Editing a minibinder against a ProQ/FinO domain protein

The target was a ProQ/FinO domain-containing protein from Burkholderiaceae. Its site combined helical surfaces with loops rich in proline and lysine, and the binder was a helical miniprotein of 81 residues. Nothing was measured: all structures and effects on binding were predicted by a model.

Target sequence: MQKGVVFEQLAKQAKAAPPAKTRRASPKVSARPAKPVKPFDPVLQAIAKLQKRFPPTFPKNPAPKVPLKIGIFEDLVQHAQELGLTEPALRDAIRTWCRGTCYWACLVEGAPRVDLAGQEAGHVAQADAKRAQGLQAQRVARALSRPETASKPS

Starting binder sequence: EEYTREYFREYMRLYAAAYAKNPSPDARDLLELQAAYPLQRYYDEHGLSAEEYQRHYRAFMRDFRRYRREALRARRRAAGQ

Structure prediction before any mutation:
């Protein structure tokens, strides 16, 4: 796969898949996503509770995410009963919130970290910013190595 | 070039219908989060930047809000209003 397609654009010229295969039976399958999840995912319900209780700390889209205070999970555990969440549910919510491109993009060296009161509580260290960039690059590399499916499955 | 409208159409309908059954500000916020989460996962799995995600998020939410309005209207018509 071409990383240029993803990096440059997405804009890519995603190839139309099926020339050499006789049946262009499914050129559209190359973009086929996973099936939709059911409503009321418990992890997303937990995140919604965090956003309602701590709006500056867990901003809603389209506001960008902010770097979280190191140790913020331990702070959240002190609120678990108030939130009606178990510690494992809080852990899953934070793991999900901090996973992926939208969170890693906010981990810029020197950016302030935010605590549960919405106040600055430290800054993103260079090592953390580099690790976030590496995770993003690893995700891009993995996406570029995924097989095209447009005309294979026939 | 953007997001695939058909890829998310069933998903938008499911969450739009769920909202229309119990509309409230809290339900709106939760169901917008839930409706957009698969888009975030899809773009994250394909290595797209947060900026690209935010652009596609705006287009996605425009479509989702339209489905939500249509679901509300259909429910009111079924209730005789």
């Amino acid at each position: 796969m071409q990383k240029g397609v993803v990096f440059e654009q997405l804009a890519k010229q995603a190839k139309a898949a099926p020339p050499a295969k006789t049946r262009r039976a499914s050129p559209k399958v190359s973009a086929r996503p996973a099936k939709p999840v059911k409503p009321f995912d418990p992890v997303l319900q937990a995140i919604a509770k965090l956003q309602k209780r701590f709006p500056p700390t867990f901003p809603k889209n389209p506001a960008p995410k902010v770097p979280l205070k190191i140790g913020i999970f331990e702070d959240l555990v002190q609120h678990a009963q108030e939130l009606g969440l178990t510690e494992p549910a809080l852990r899953d919510a934070i793991r999900t919130w901090c996973r992926g491109t939208c969170y890693w993009a906010c981990l810029v060296e020197g950016a302030p970290r935010v605590d549960l009161a919405g106040q600055e509580a430290g800054h993103v260290a260079q090592a953390d910013a580099k690790r976030a960039q590496g995770l993003q690059a690893q995700r891009v590399a993995r996406a570029l190595s995924r097989p095209e499916t447009a005309s294979k499955p026939s | 070039e953007e997001y695939t409208r058909e890829y998310f159409r069933e998903y938008m309908r499911l969450y739009a219908a769920a909202y229309a059954k119990n509309p409230s500000p809290d339900a709106r916020d939760l169901l917008e989060l839930q409706a957009a989460y698969p888009l975030q996962r899809y773009y994250d799995e394909h290595g797209l930047s947060a900026e690209e995600y935010q652009r596609h998020y705006r287009a996605f939410m425009r479509d989702f809000r339209r489905y939500r309005r249509e679901a509300l209207r259909a429910r009111r018509r079924a209730a005789g209003q």

At the start, the binder's first helix lay along the target loop from Arg32 to Pro39. Its second helix crossed target Phe40, Leu44 and Ala48, with salt bridges on either side, and its third reached target Asn61 and Cys102. Each design was made from, and compared with, the best so far, called the baseline.

Design 1. With Tyr11→Phe and Gln40→Met, the binder was predicted to bind less tightly. Tyr11, in the first helix, had rested against target Pro36 and Val37, while Gln40, in the second, had grazed target Lys65 and Cys102. Both edits removed hydrogen-bonding groups at similar bulk, but the variant could not be placed reliably, and neither edit could be blamed alone.

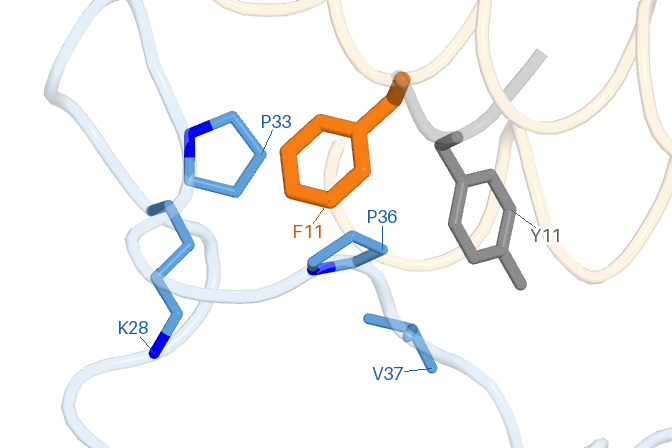
Binder Tyr11→Phe, with the old side chain in gray, the new one in orange, and target Lys28, Pro33, Pro36 and Val37 in blue. Throughout, dashed lines are the polar contacts of just the one model drawn; the discussion ignores those that don't recur across predictions.

Design 2. Arg68→Tyr was predicted to weaken binding. Arg68, in the binder's third helix, had made no lasting contact with the target, and the variant's position was uncertain. The contacts did not explain the cost of trading this charge for a ring.

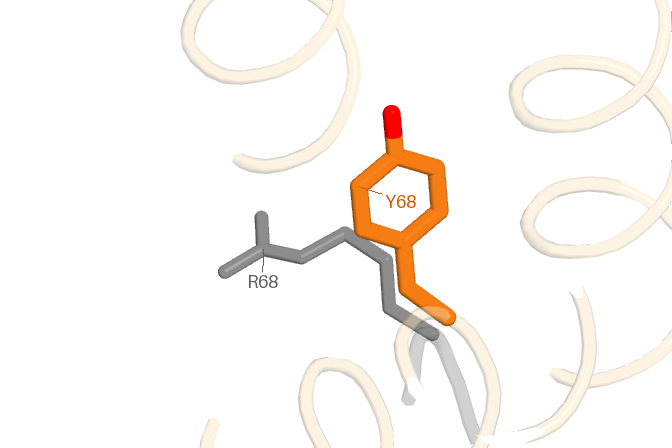
Binder Arg68→Tyr, overlaid on the baseline pose, with no target residue near enough to draw.

Design 3. The variant carrying Tyr37→Leu and Asp44→Tyr was expected to lose a great deal of affinity. In the second helix, binder Tyr37 had leaned on target Leu44. Binder Asp44 had touched target Gly100, hydrogen-bonded to Thr101 and formed a salt bridge with Arg139. No dependable pose emerged. A bulky, neutral ring probably could not replace the carboxylate in that network, though the smaller side chain at 37 may also have contributed.

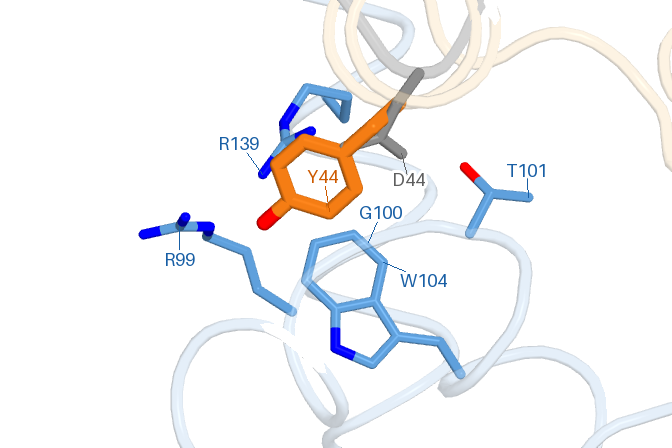
Binder Asp44→Tyr, overlaid on the baseline pose, with target Arg99, Gly100, Thr101, Trp104 and Arg139.

Design 4. With Gln40→Trp, the modelled binder held the target less tightly. The glutamine had only brushed target Lys65 and Cys102, and the variant had no well-defined placement. Light contact need not mean spare room, and the rigid indole may have been too large for this part of the second helix.

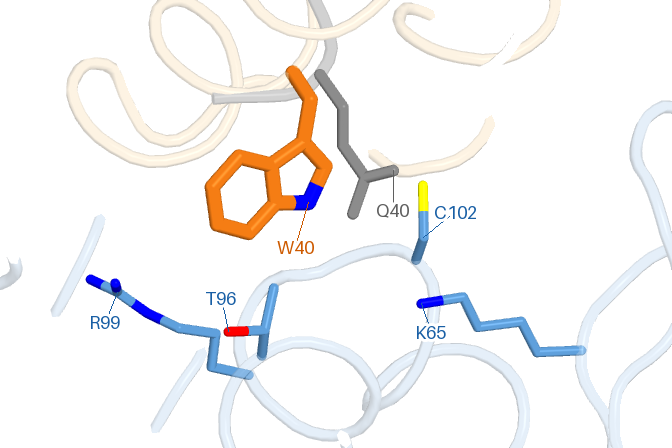
Binder Gln40→Trp with target Lys65, Thr96, Arg99 and Cys102.

Design 5. Leu30→Met and Gln34→Phe together weakened the computed binding. Both sat in the second helix, where Leu30 had met target Phe40, Gln45 and Ala48. Binder Gln34 had lain against target Phe40 and Leu44 and hydrogen-bonded to the Phe40 backbone. A phenylalanine side chain cannot make that bond, a plausible cause, but the pose was uncertain and the flexible methionine could have shared responsibility.

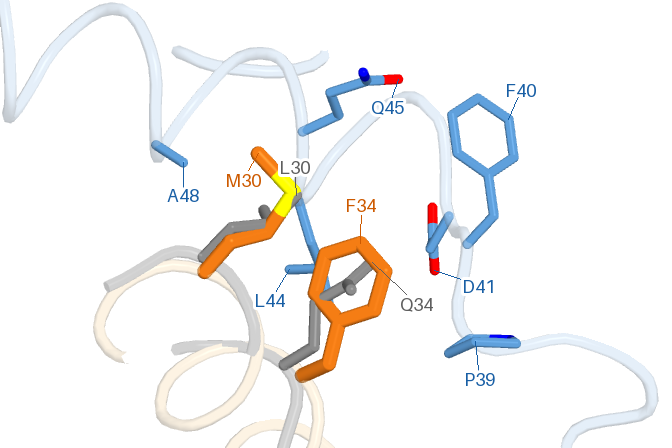
Binder Gln34→Phe and Leu30→Met with target Pro39, Phe40, Asp41, Leu44, Gln45 and Ala48.

Design 6. The Arg55→Lys variant was expected to keep about the affinity of the baseline. The edit preserved a positive charge in the third helix, and neither side chain engaged the target steadily. Elsewhere, binder Tyr7 lost contact with target Pro33 at no evident cost. The edit was not kept.

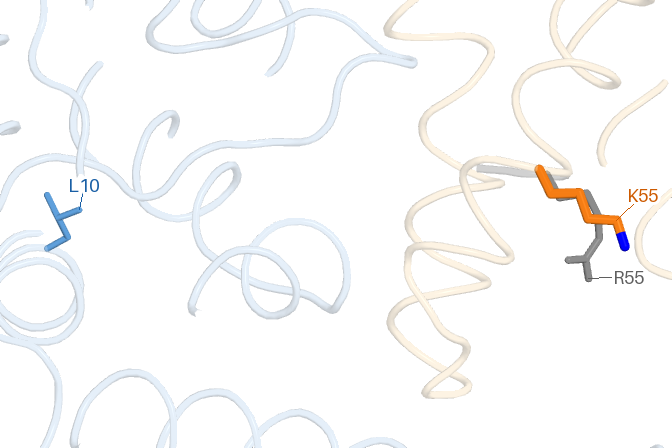
Binder Arg55→Lys with target Leu10.

Design 7. With Tyr15→Val and Leu48→Ser, the binder was predicted to bind about as tightly as before. Tyr15, in the first helix, had hydrogen-bonded to the backbone of target Val37 and Lys38 and lain against Lys38 and Pro39; valine kept none of this. At binder loop position 48, a faint contact moved from target Thr101 to Val140. The pose shifted, binder Tyr11 left target Pro36, and binder Asp44 gained a hydrogen bond to the backbone of target Cys102, perhaps offsetting the losses. The baseline stood.

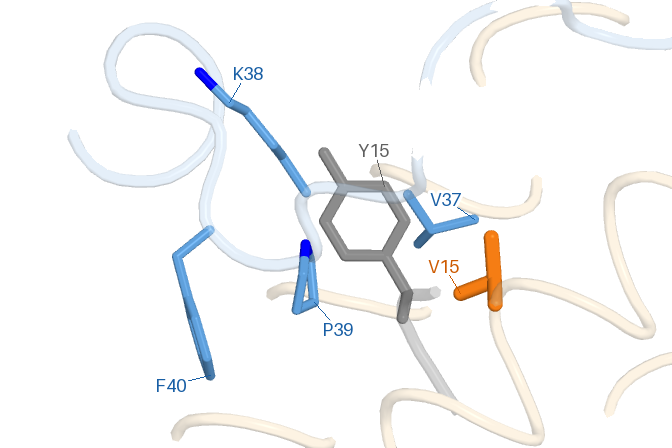
Binder Tyr15→Val with target Val37, Lys38, Pro39 and Phe40.

Design 8. Asp26→Leu was predicted to weaken binding sharply. Asp26, in the second helix, had formed a salt bridge with target Lys52, and the variant could not be positioned with confidence. Leucine offers a lysine neither an opposite charge nor a side-chain hydrogen bond, so this single edit suggested that the charge pair helped anchor the binder.

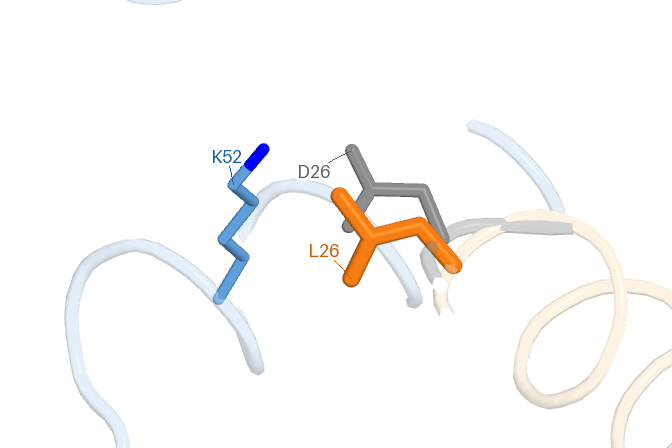
Binder Asp26→Leu, overlaid on the baseline pose, with target Lys52.

Design 9. The Tyr57→Ala variant roughly matched the baseline in computed affinity. Tyr57, in the third helix, had rested on target Asn61; in a shifted pose, alanine met Pro62 instead. Binder Gln54 reached target Pro64, and binder Arg58 reached target Pro62. Binder Tyr15 exchanged packing on target Pro39 for Val37, and binder Tyr11 lost target Pro36. The rearrangement may have compensated for the missing ring, but the edit was not carried forward.

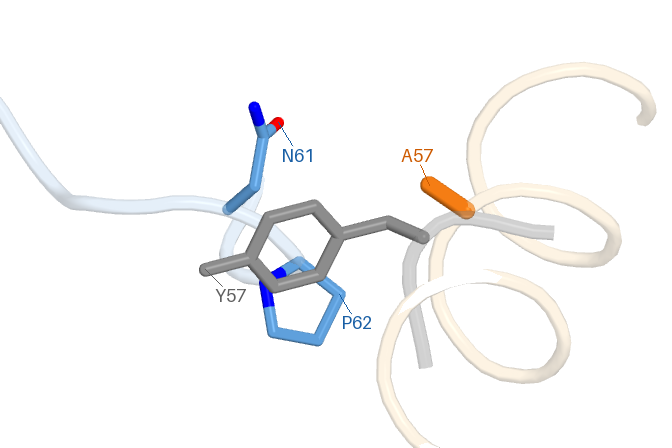
Binder Tyr57→Ala with target Asn61 and Pro62.

Design 10. With Asp29→Ile and Tyr53→Met, the binder was predicted to bind far less tightly. Asp29, in the second helix, had paired with target Lys60, and Tyr53, in the third, had pressed against target Cys102. The variant gave no trustworthy pose. Losing an aspartate–lysine bridge echoed design 8, although the effect could not be separated from removal of the ring at 53.

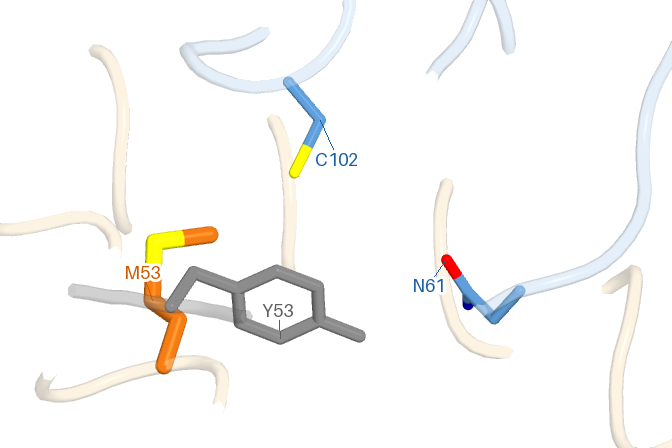
Binder Tyr53→Met, overlaid on the baseline pose, with target Asn61 and Cys102.

Design 11. Ala50→Glu weakened the modelled binding. Ala50, in the third helix, had held no steady contact, and the variant's placement was unresolved, so the contacts gave no direct explanation. A longer, charged side chain may have been hard to accommodate near target Thr101 and Cys102. The starting design remained the baseline.

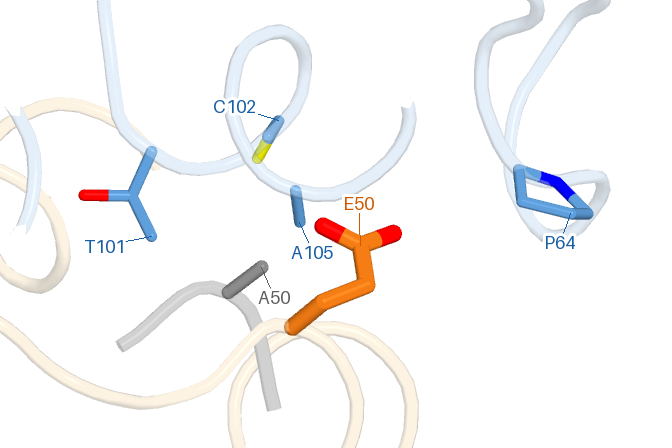
Binder Ala50→Glu with target Pro64, Thr101, Cys102 and Ala105.

Design 12. The Leu30→Ile variant was expected to gain a great deal of affinity, and it became the baseline. Isoleucine kept leucine's contacts with target Phe40 and Gln45 but gave up Ala48. Around it, binder Ala18 and Leu31 gained packing against target Pro39, and binder Ala27 against target Phe40, while binder Gln34 stopped packing on that phenylalanine. Isoleucine is as large as leucine but branches nearer the backbone, a shape that may have let the first two helices settle more closely around the target loop.

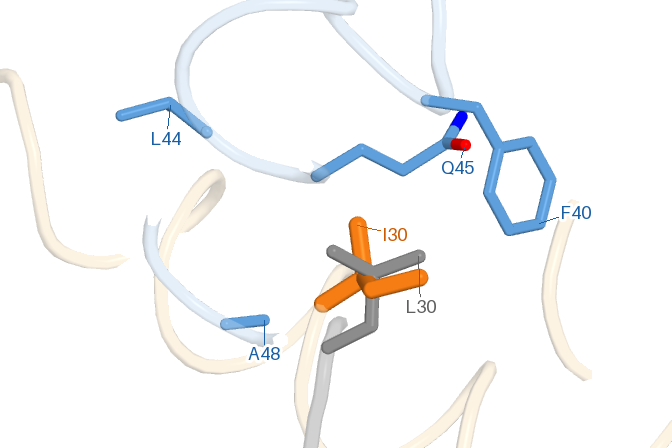
Binder Leu30→Ile with target Phe40, Leu44, Gln45 and Ala48.

Design 13. With Ala18→Glu, the binder was predicted to bind less tightly. Alanine, in the first helix, had sat against target Pro39, which glutamate scarcely reached. The pose shifted: binder Leu14 lost target Pro39, binder Leu31 lost target Phe40, and binder Tyr15 lost its bond to the target's Val37 backbone. New hydrogen bonds, from the binder's Leu48 backbone to target Thr101 and from binder Gln54 to target Asn61, apparently did not compensate. The nonpolar proline ring probably suited a methyl group better than a carboxylate, and alanine stayed.

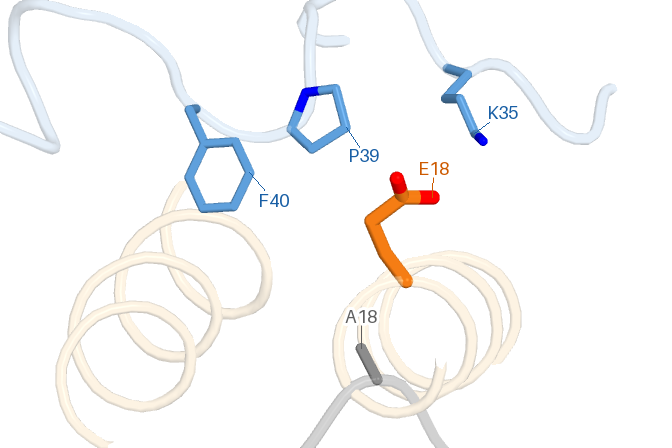
Binder Ala18→Glu with target Lys35, Pro39 and Phe40.

Design 14. Gln54→Phe was predicted to strengthen binding, and it joined Ile30 in the baseline. From the third helix, glutamine had contacted target Pro62 alone, whereas phenylalanine also met Asn61, Pro64 and Cys102. Aromatic faces pack well against proline rings, and this one probably helped by spanning neighbouring patches of the target.

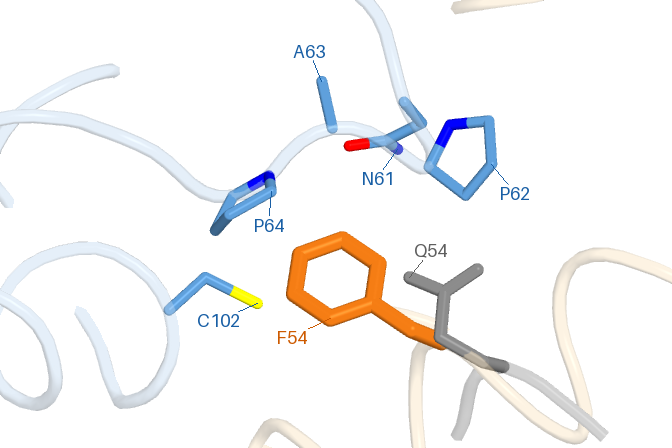
Binder Gln54→Phe with target Asn61, Pro62, Ala63, Pro64 and Cys102.

Design 15. The variant carrying Tyr53→Phe and His56→Asn gained computed affinity, and both third-helix edits were kept. Tyr53 had hydrogen-bonded to target Asn61 and touched Cys102; phenylalanine gave up the bond and packed against both. Neither residue at binder position 56 engaged the target steadily. Removing the hydroxyl may have let the ring seat better, but an indirect contribution from Asn56 could not be excluded.

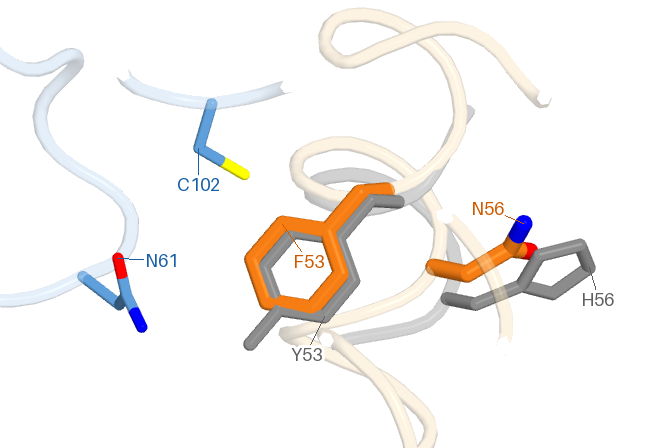
Binder Tyr53→Phe and His56→Asn with target Asn61 and Cys102.

Design 16. With Tyr7→Leu, the modelled binder held the target about as tightly as the baseline did. Both side chains, projecting from the first helix, lay against target Pro33, suggesting that this contact did not require an aromatic ring. The edit was not kept.

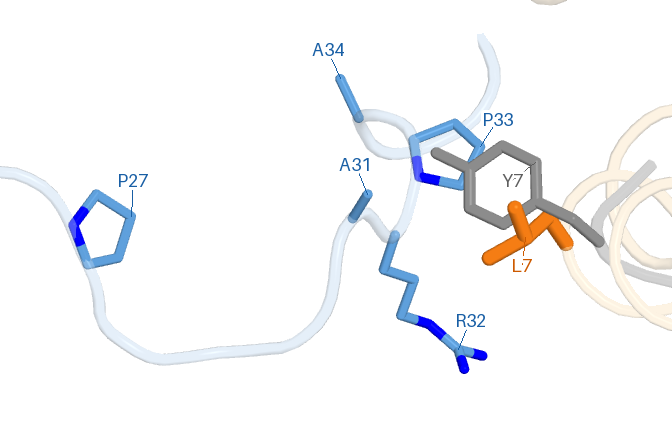
Binder Tyr7→Leu with target Pro27, Ala31, Arg32, Pro33 and Ala34.

The best binder overall was design 15, which carried Leu30→Ile, Tyr53→Phe, Gln54→Phe and His56→Asn. It was predicted to bind far better than the start, with a confidently modelled interface.

Final binder sequence: EEYTREYFREYMRLYAAAYAKNPSPDARDILELQAAYPLQRYYDEHGLSAEEFFRNYRAFMRDFRRYRREALRARRRAAGQ

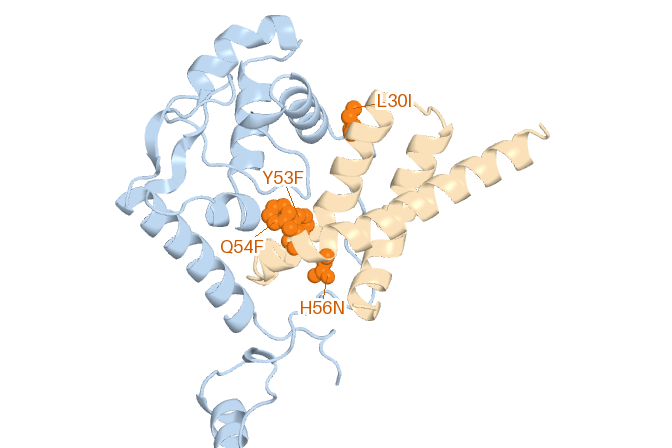
The whole final complex, with the target in pale blue, the binder in pale orange and the side chains that differ from the start as orange spheres.

The predictions favored a binder whose second helix laid a closely fitted, largely nonpolar face over the target from Pro39 to Ala48. Binder Ile30 gave the largest gain there, alongside Ala27, Leu31, Leu33 and Tyr37, while Gln34 supplied hydrogen bonds to the target backbone. Acidic residues flanked this face: binder Asp26 met target Lys52, binder Asp29 met target Lys60, and binder Asp44 bonded to target Thr101, though its bridge to Arg139 was absent from the final complex. Of these acids, only Asp26 was edited alone.

On the third helix, the predictions favored phenylalanine at 54 and, less certainly, at 53, facing the target's Asn61–Pro64 loop and Cys102. They favored alanine over glutamate at binder positions 18 and 50, which ended up against target Pro39 and against Thr101 and Cys102, respectively. Binder positions 7, 15, 55 and 57 tolerated the replacements tried. The changes to avoid were hydrophobic replacements for the interface aspartates, long charged side chains at those close-fitting alanines, tryptophan at binder position 40 and, for reasons the contacts did not reveal, tyrosine at 68.